The target is the energy transducer TonB from Capnocytophaga.

Target sequence: MKKLLLILLFAITYYNTYSQTDTLFYANVEEKPRFVECKEVAKTQEIQCFKEQMDKIVREYIKSITSQGTCGFIQGRVNVSFCINPDGTTKVLQMKSTDKDWEAVTQSIIESLPPFIPAKQNGKPVVVKMLWPIRFELF

Starting binder sequence: EVYTYFANEKEDPDTGDKILELEEDGKVTLALRYDKDNDIVTIYEFDDDGDYESYTYKYDDFDDIDEDWEELIDLLDLIVN

Structure prediction before any mutation:
């Protein structure tokens, strides 16, 4: 009885200690998160590679949803805040947009991103917060 | 076409001010600093040489400024709320 109680108390304490993870801004993290496609890119090119891959993914997603006979052209802006987790997954934190229809599209894009190579700080995977302003121009 | 630009959120470690920097081609072209204690926004426009012009507003008055800052206002609202 007392040994089981001590083990449970130790586990609860240990759990609480590890539940707090620092969130860093992209600009401040030592090792920035990367798409797998950018794994071997030099540090001087990593931001450009990140942007190019993100632009490609967004463009391909928009093409796929508009190929079903969408009529007209729609313009809009979405500002999205999301995090990249230590396991490489992404989660939307906040969005603000000129049109709510673009919010749903943006949420789907961000949460369907392929797993990242996570950011590291002091050799440890960390959560990184990203801001991603997107302008949609469909013609 | 889809256009994105790189936006960096930072925080001044001495003051706690929120900083946003917008990059184009690896260079910061626009930045803002939000001073929460005084409710002041300072906007910086950078030229190709790294020189800048700056403009300071009360955050409550920010909506009365030039429409050219609308995207920056929207980004600021995202990080201060």

Every structure and binding effect described here is predicted by computation, not measured.

## Mutant 1

F6Y/K18R likely leaves complex formation unaffected. In the binder's first strand, Y6 keeps the phenylalanine's contacts with target Y26, I47 and W132 and adds K51. In the second strand, R18 rests against target F25 but brings its positive charge near target K129. The starting design remains the parent, on which the next substitutions are made.

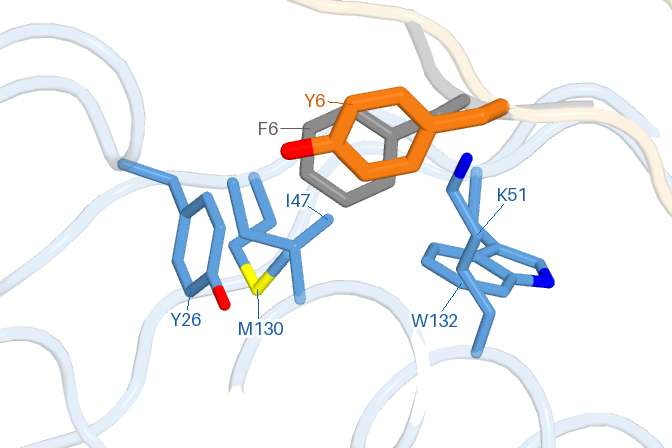
F6Y beside target Y26, I47, K51, M130 and W132, with the old side chain gray, the new one orange and target residues blue. The close-ups each come from a single predicted structure, whose polar contacts are dashed; the text follows the consensus of the predictions, so the two can differ.

## Mutant 2

The E1W/Y3R/E9V mutant is predicted to associate about as readily as the parent, which stays. In the binder's N-terminal loop, W1 trades a salt bridge to target R59 for packing against E137 and F139, while R3 pairs with target E137. Both keep their backbone hydrogen bonds. Binder V9 loses the salt bridge to target K129 but still contacts F25 and L131.

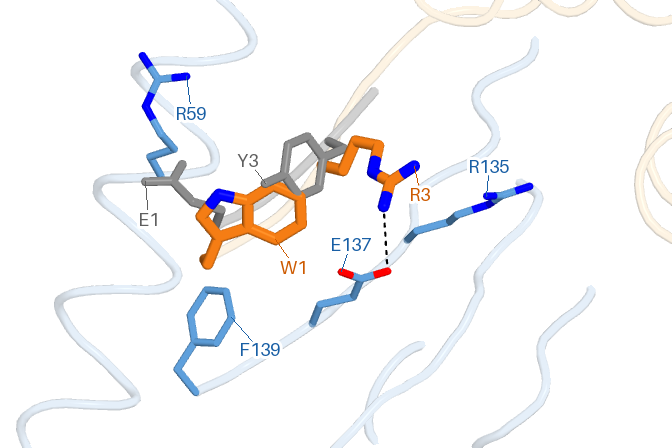
E1W/Y3R with target R59, R135, E137 and F139.

## Mutant 3

Modeling suggests that the binder retains its affinity upon L78A. The helical leucine lies across target N79, V80, S81, Q94 and M95, whereas alanine contacts only L131. That broad contact therefore seems dispensable in this parent, which is kept.

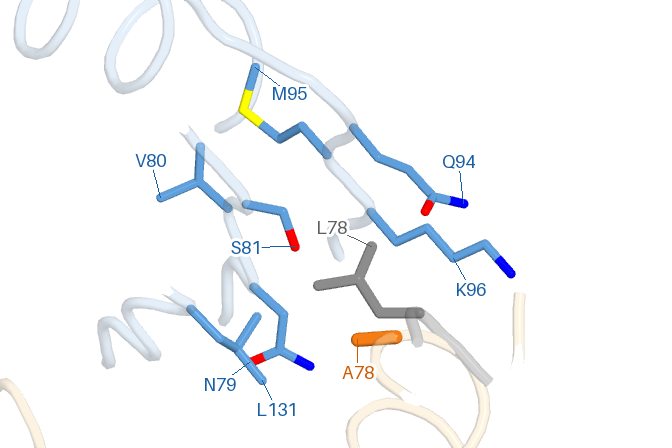
L78A with target N79, V80, S81, Q94, M95, K96 and L131.

## Mutant 4

Carrying T4S/K10A, the binder is expected to attach more firmly. Loop residue S4 keeps the hydrogen bond to target D55 and adds one to W132, perhaps because losing the methyl group lets the hydroxyl reorient. Binder A10 gives up target A27 and only grazes F25 and N28. Neither substitution is tested alone, and both enter the parent.

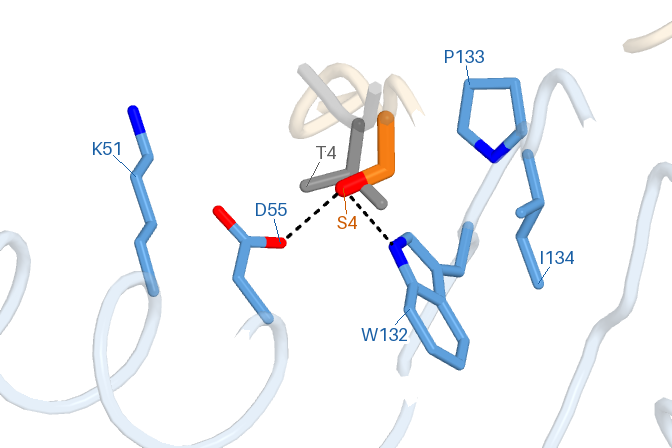
T4S with target K51, D55, W132, P133 and I134.

## Mutant 5

Y3E likely makes little difference to complex formation and is not adopted. Binder position 3 stops packing against target E137 but keeps its backbone hydrogen bond to R135. In this pose, its main chain appears to matter more than its side chain.

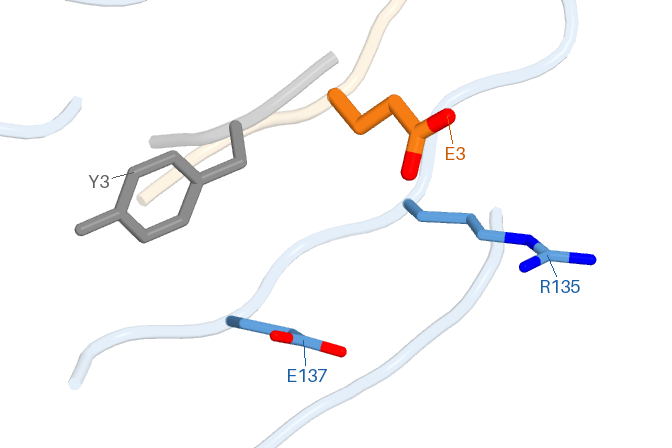
Y3E with target R135 and E137.

## Mutant 6

The Y57G mutant is predicted to associate far less readily than the parent and is discarded. Y57, in the binder's fifth strand, has no persistent target contact, and the mutant cannot be placed reliably on the target. Glycine may loosen the strand in this particular sequence, but the contacts do not explain the loss.

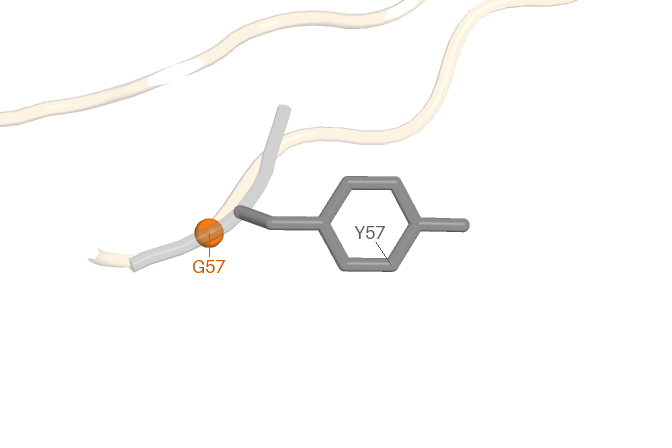
Y57G, with no target residue close enough to be drawn.

## Mutant 7

Modeling suggests that the binder loses affinity upon A10K/L75F. Binder K10 regains target A27, and F75 on the helix meets target N79, L131 and P133, as leucine does. Elsewhere, binder S4 loses its hydrogen bond to target W132 and its contact with I134, and binder V2 leaves target F136. This loosening of the loop may contribute. The parent stands.

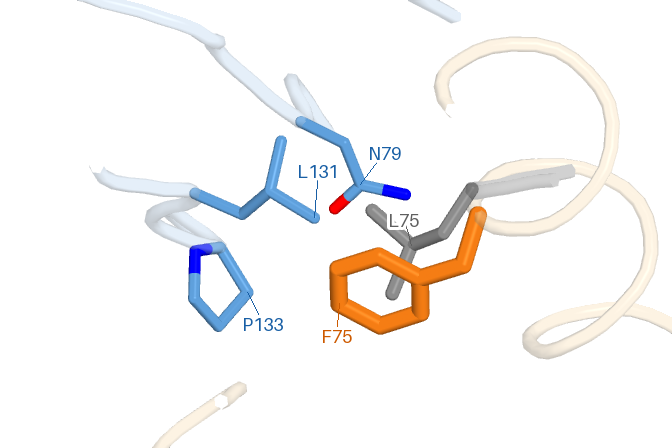
L75F with target N79, L131 and P133.

## Mutant 8

With E1S, the binder is expected to hold the target more firmly, and this mutant becomes the parent. Serine makes the same backbone hydrogen bond to target E137 as glutamate. Further along, binder F6 gains target M54 and F82, so the benefit may come indirectly from better seating of that ring.

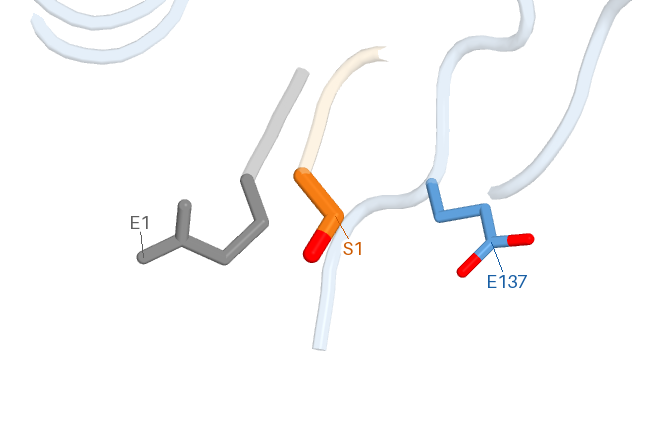
E1S with target E137, the old binder overlaid on the new pose.

## Mutant 9

Y5H/I19K/L78Q likely disfavors complex formation strongly and is dropped. Binder H5 exchanges packing against target K51 for a backbone hydrogen bond to P133. Binder Q78 hydrogen-bonds to the backbone of target N79 but leaves V80, Q94 and M95. Position 19 has no stable target contact either way, although a charge replacing isoleucine could disturb the binder's fold. These effects cannot be separated.

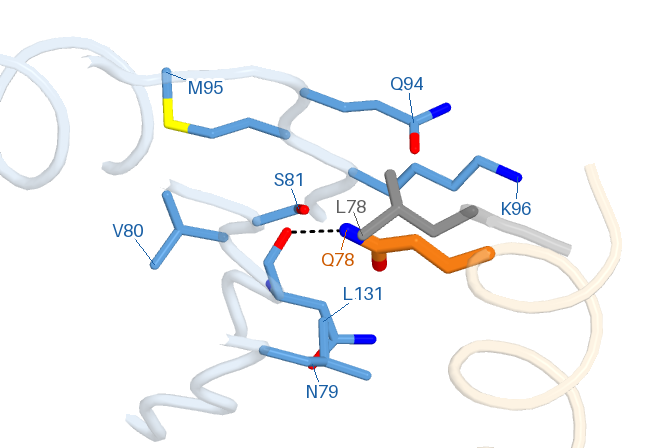
L78Q with target N79, V80, S81, Q94, M95, K96 and L131.

## Mutant 10

The E23D/L78V mutant is computed to associate less readily than the parent and is set aside. Binder V78 keeps target N79 and Q94 and swaps V80 and M95 for K96, while position 23 makes no lasting contact before or after. Since alanine is tolerated at 78 in mutant 3, size alone is an unlikely cause. Valine's low helix propensity or E23D could be responsible.

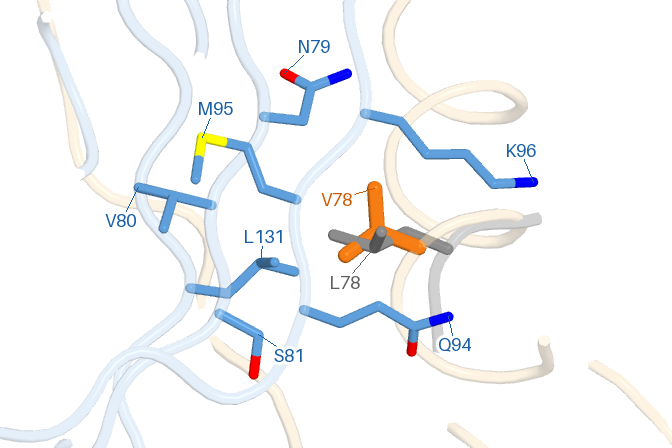
L78V with target N79, V80, S81, Q94, M95, K96 and L131.

## Mutant 11

Modeling suggests a large loss of affinity upon E9Q/R33E, with no reliable bound arrangement. In the parent, which is retained, E9 lies against target F25 and forms a salt bridge with K129 that neutral glutamine cannot make. However, mutant 2 tolerates losing that bridge, so the charge reversal at binder R33, which only brushes target L8, may also matter.

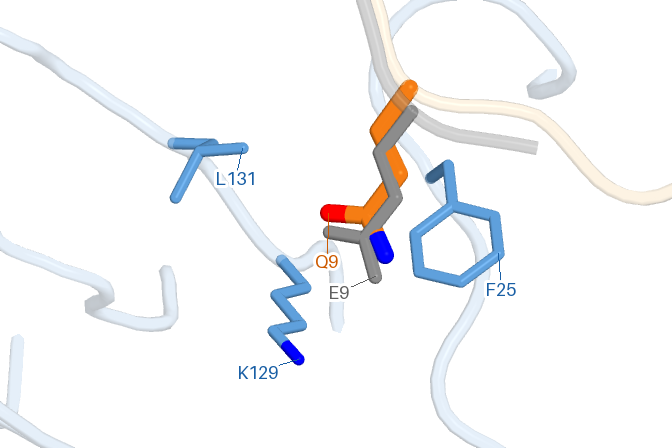
E9Q with target F25, K129 and L131.

## Mutant 12

Carrying Y5W/F6Y, the binder is expected to attach less firmly, so neither is kept. Binder position 5 moves from target K51 to P133. Whereas binder F6 contacts target F50, K51, M54, F82, M130 and W132, Y6 retains only K51. A hydroxyl may suit this largely nonpolar setting poorly, but F6Y is tolerated in mutant 1, where the ring has different neighbors, and Y5W may share the cost.

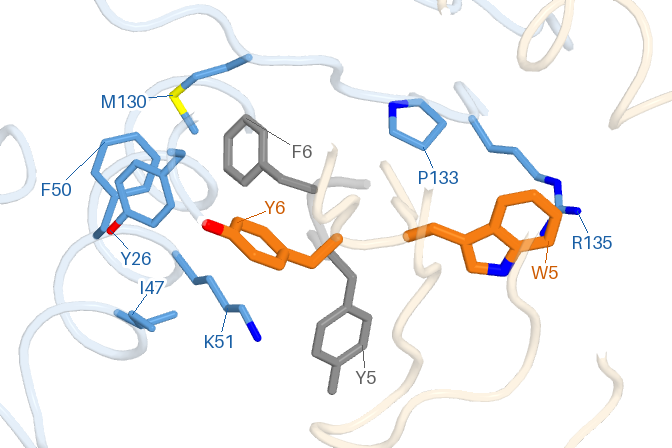
Y5W/F6Y with target Y26, I47, F50, K51, M130, P133 and R135.

## Mutant 13

E71I/L75F/I78 side chains all lie on the binder's helix, and the combination E71I/L75F/L78I likely favors complex formation. Binder I71 gives up a salt bridge to target R135 but stays against P133. F75 extends its contacts to target V80 and W132, and I78 packs along target Q94, M95 and K96, with a backbone hydrogen bond to Q94.

The pose also shifts: binder S1 and Y3 lose their backbone bonds to target E137 and R135, and binder F6 leaves target M54 and gains Y26 and I47. A more hydrophobic helix face plausibly suits these target strands, although L75F is also in the unfavorable mutant 7. All three substitutions pass into the parent.

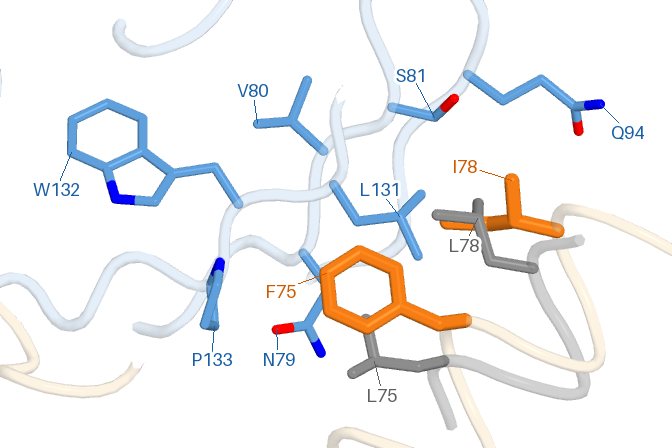
L75F/L78I with target N79, V80, S81, Q94, L131, W132 and P133.

## Mutant 14

The V2I/L20I mutant is predicted to associate more readily than the parent and replaces it. Binder I2 touches target D55 and V58, as valine does, and position 20 still only skims target L131. The larger side chain at 2 might fill space better, but no new contact explains the gain.

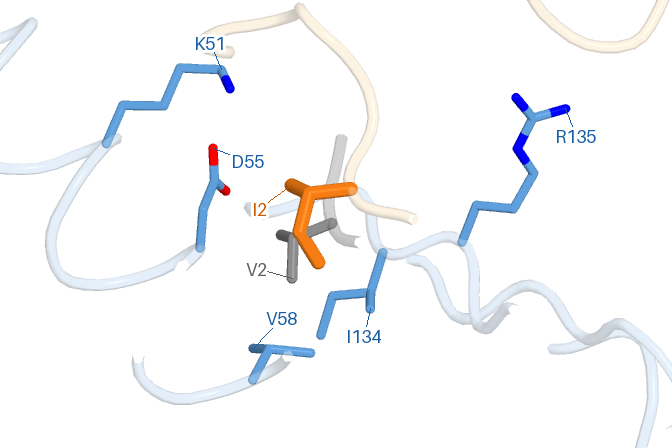
V2I with target K51, D55, V58, I134 and R135, the old binder overlaid on the new pose.

## Mutant 15

Modeling suggests that the binder gains affinity upon A10K/Y57G, and both are carried forward. Binder K10 reaches target A27, and binder D77 gains a salt bridge to target K96 as binder E67 loses one to target R77. G57 makes no stable target contact. Both substitutions appear in earlier unfavorable mutants, so their effects seem to depend on the surrounding sequence or pose. The contacts do not account for the reversal.

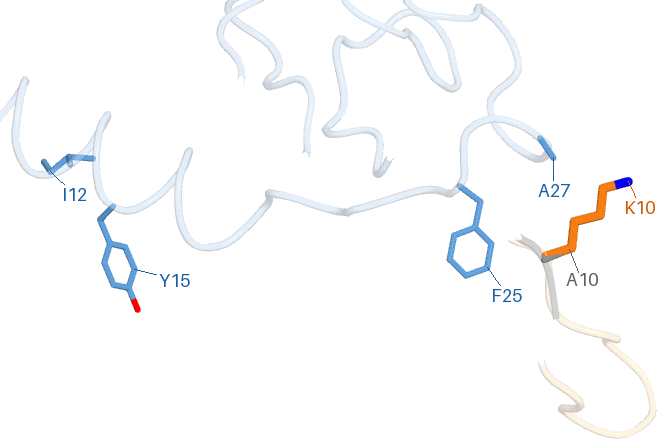
A10K with target I12, Y15, F25 and A27.

## Mutant 16

E9D likely disfavors complex formation by a wide margin and is rejected. Binder E9 contacts target F25, K129 and L131 and forms a salt bridge with K129, but D9 keeps only F25. Neighboring binder K10 also loses target A27. Aspartate has the same charge but is one methylene shorter, which points to insufficient reach. The valine tolerated in mutant 2 also lacks the bridge, but preserves the L131 packing.

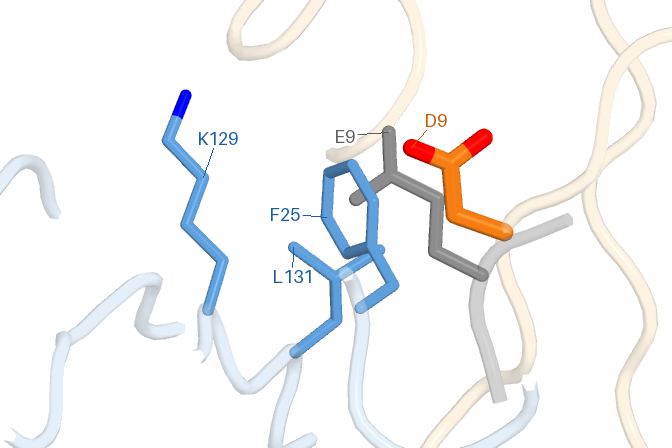
E9D with target F25, K129 and L131.

## Mutant 17

The E9D/F75V mutant is predicted to associate far less readily than the parent, which stays. No dependable pose emerges. Besides shortening binder residue 9, the pair removes the ring that covers target N79, L131, W132 and P133. Because E9D alone causes a large predicted loss, the effect of F75V is unresolved.

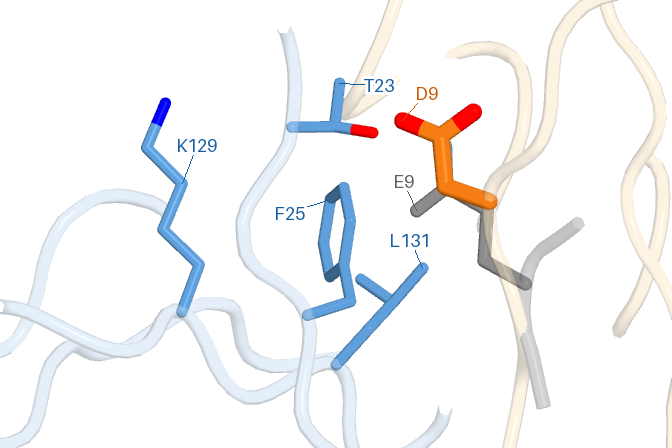
E9D with target T23, F25, K129 and L131.

## Mutant 18

Modeling suggests that affinity falls sharply upon Y5W/I78S, and the pair is not adopted. Binder W5 gains packing against target I47, F50 and K51, but binder Y3 loses target P133 and I134. The small, polar S78 still touches target Q94 but loses the hydrogen bond to it, along with the M95 and K96 contacts. Either a displaced loop or poorer helix packing could be the cause.

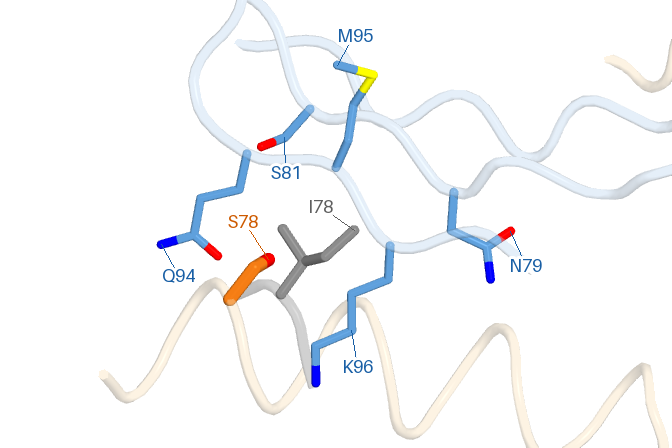
I78S with target N79, S81, Q94, M95 and K96.

## Mutant 19

Carrying E70Y/D74E, the binder is expected to attach less firmly, and the parent is unchanged. On the helix, Y70 replaces a salt bridge to target R77 with packing. Binder E74 takes over the pairing with R77 and keeps the hydrogen bond to target N79, but leaves K96. The original acids may serve these two basic residues better.

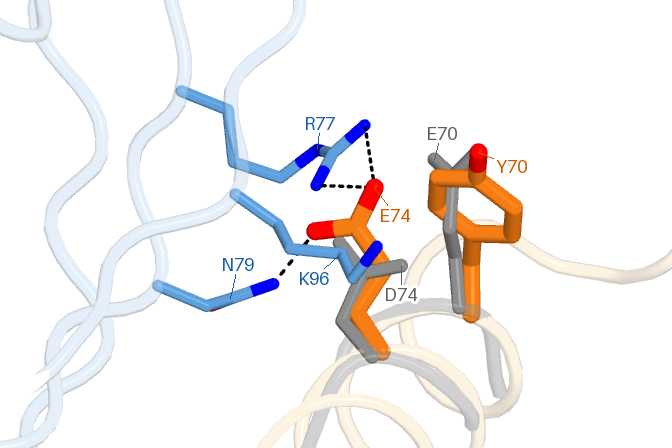
E70Y/D74E with target R77, N79 and K96.

## Final design

The best design is mutant 15, which is predicted to bind far better than the start and has a confidently modeled interface. It carries E1S/V2I/T4S/L20I/Y57G/E71I/L75F/L78I, with position 10 restored to lysine.

Final binder sequence: SIYSYFANEKEDPDTGDKIIELEEDGKVTLALRYDKDNDIVTIYEFDDDGDYESYTGKYDDFDDIDEDWEILIDFLDIIVN

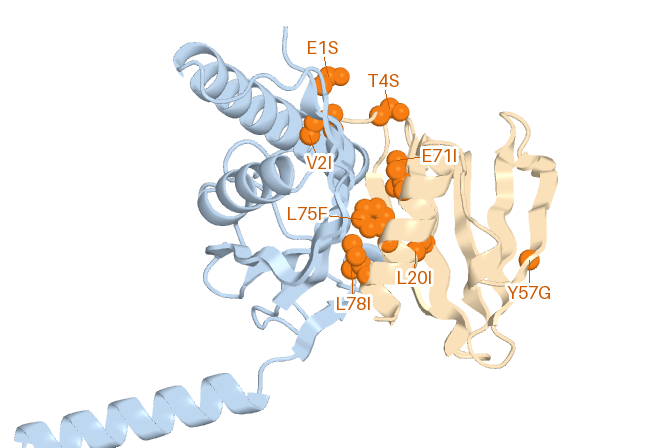
The final complex, with the target pale blue, the binder pale orange and side chains that differ from the start as orange spheres.

## What the target wants

The predictions favor a binder helix with a hydrophobic face bordered by acids. Binder I71 and F75 cover target P133, F75 also meets target N79, L131 and W132, and I78 lies along target Q94 to K96. These three are supported as a set. Around them, binder E67, E70 and D77 pair with target R135, R77 and K96, respectively, and binder D74 hydrogen-bonds to target N79.

On the binder's first strand, the models favor phenylalanine at 6, against target Y26, I47, F50 and W132, and glutamate at 9, long enough to reach target K129 while packing against F25 and L131. In the N-terminal loop they favor serine at 1, whose backbone pairs with target R135, and isoleucine at 2, against target D55 and V58, although I2, like S4, is tested only alongside another substitution. Binder Y3 lies along target P133 to R135, but tolerates replacement in the earlier pose.

The clearest thing to avoid is aspartate at binder position 9. Polar residues at 78, tryptophan at 5 and the E70Y/D74E pair also accompany weaker predicted binding, though only in combined mutants. A10K, Y57G and L75F each occur in both predicted gains and predicted losses, so a substitution is best reassessed whenever the parent or its pose changes.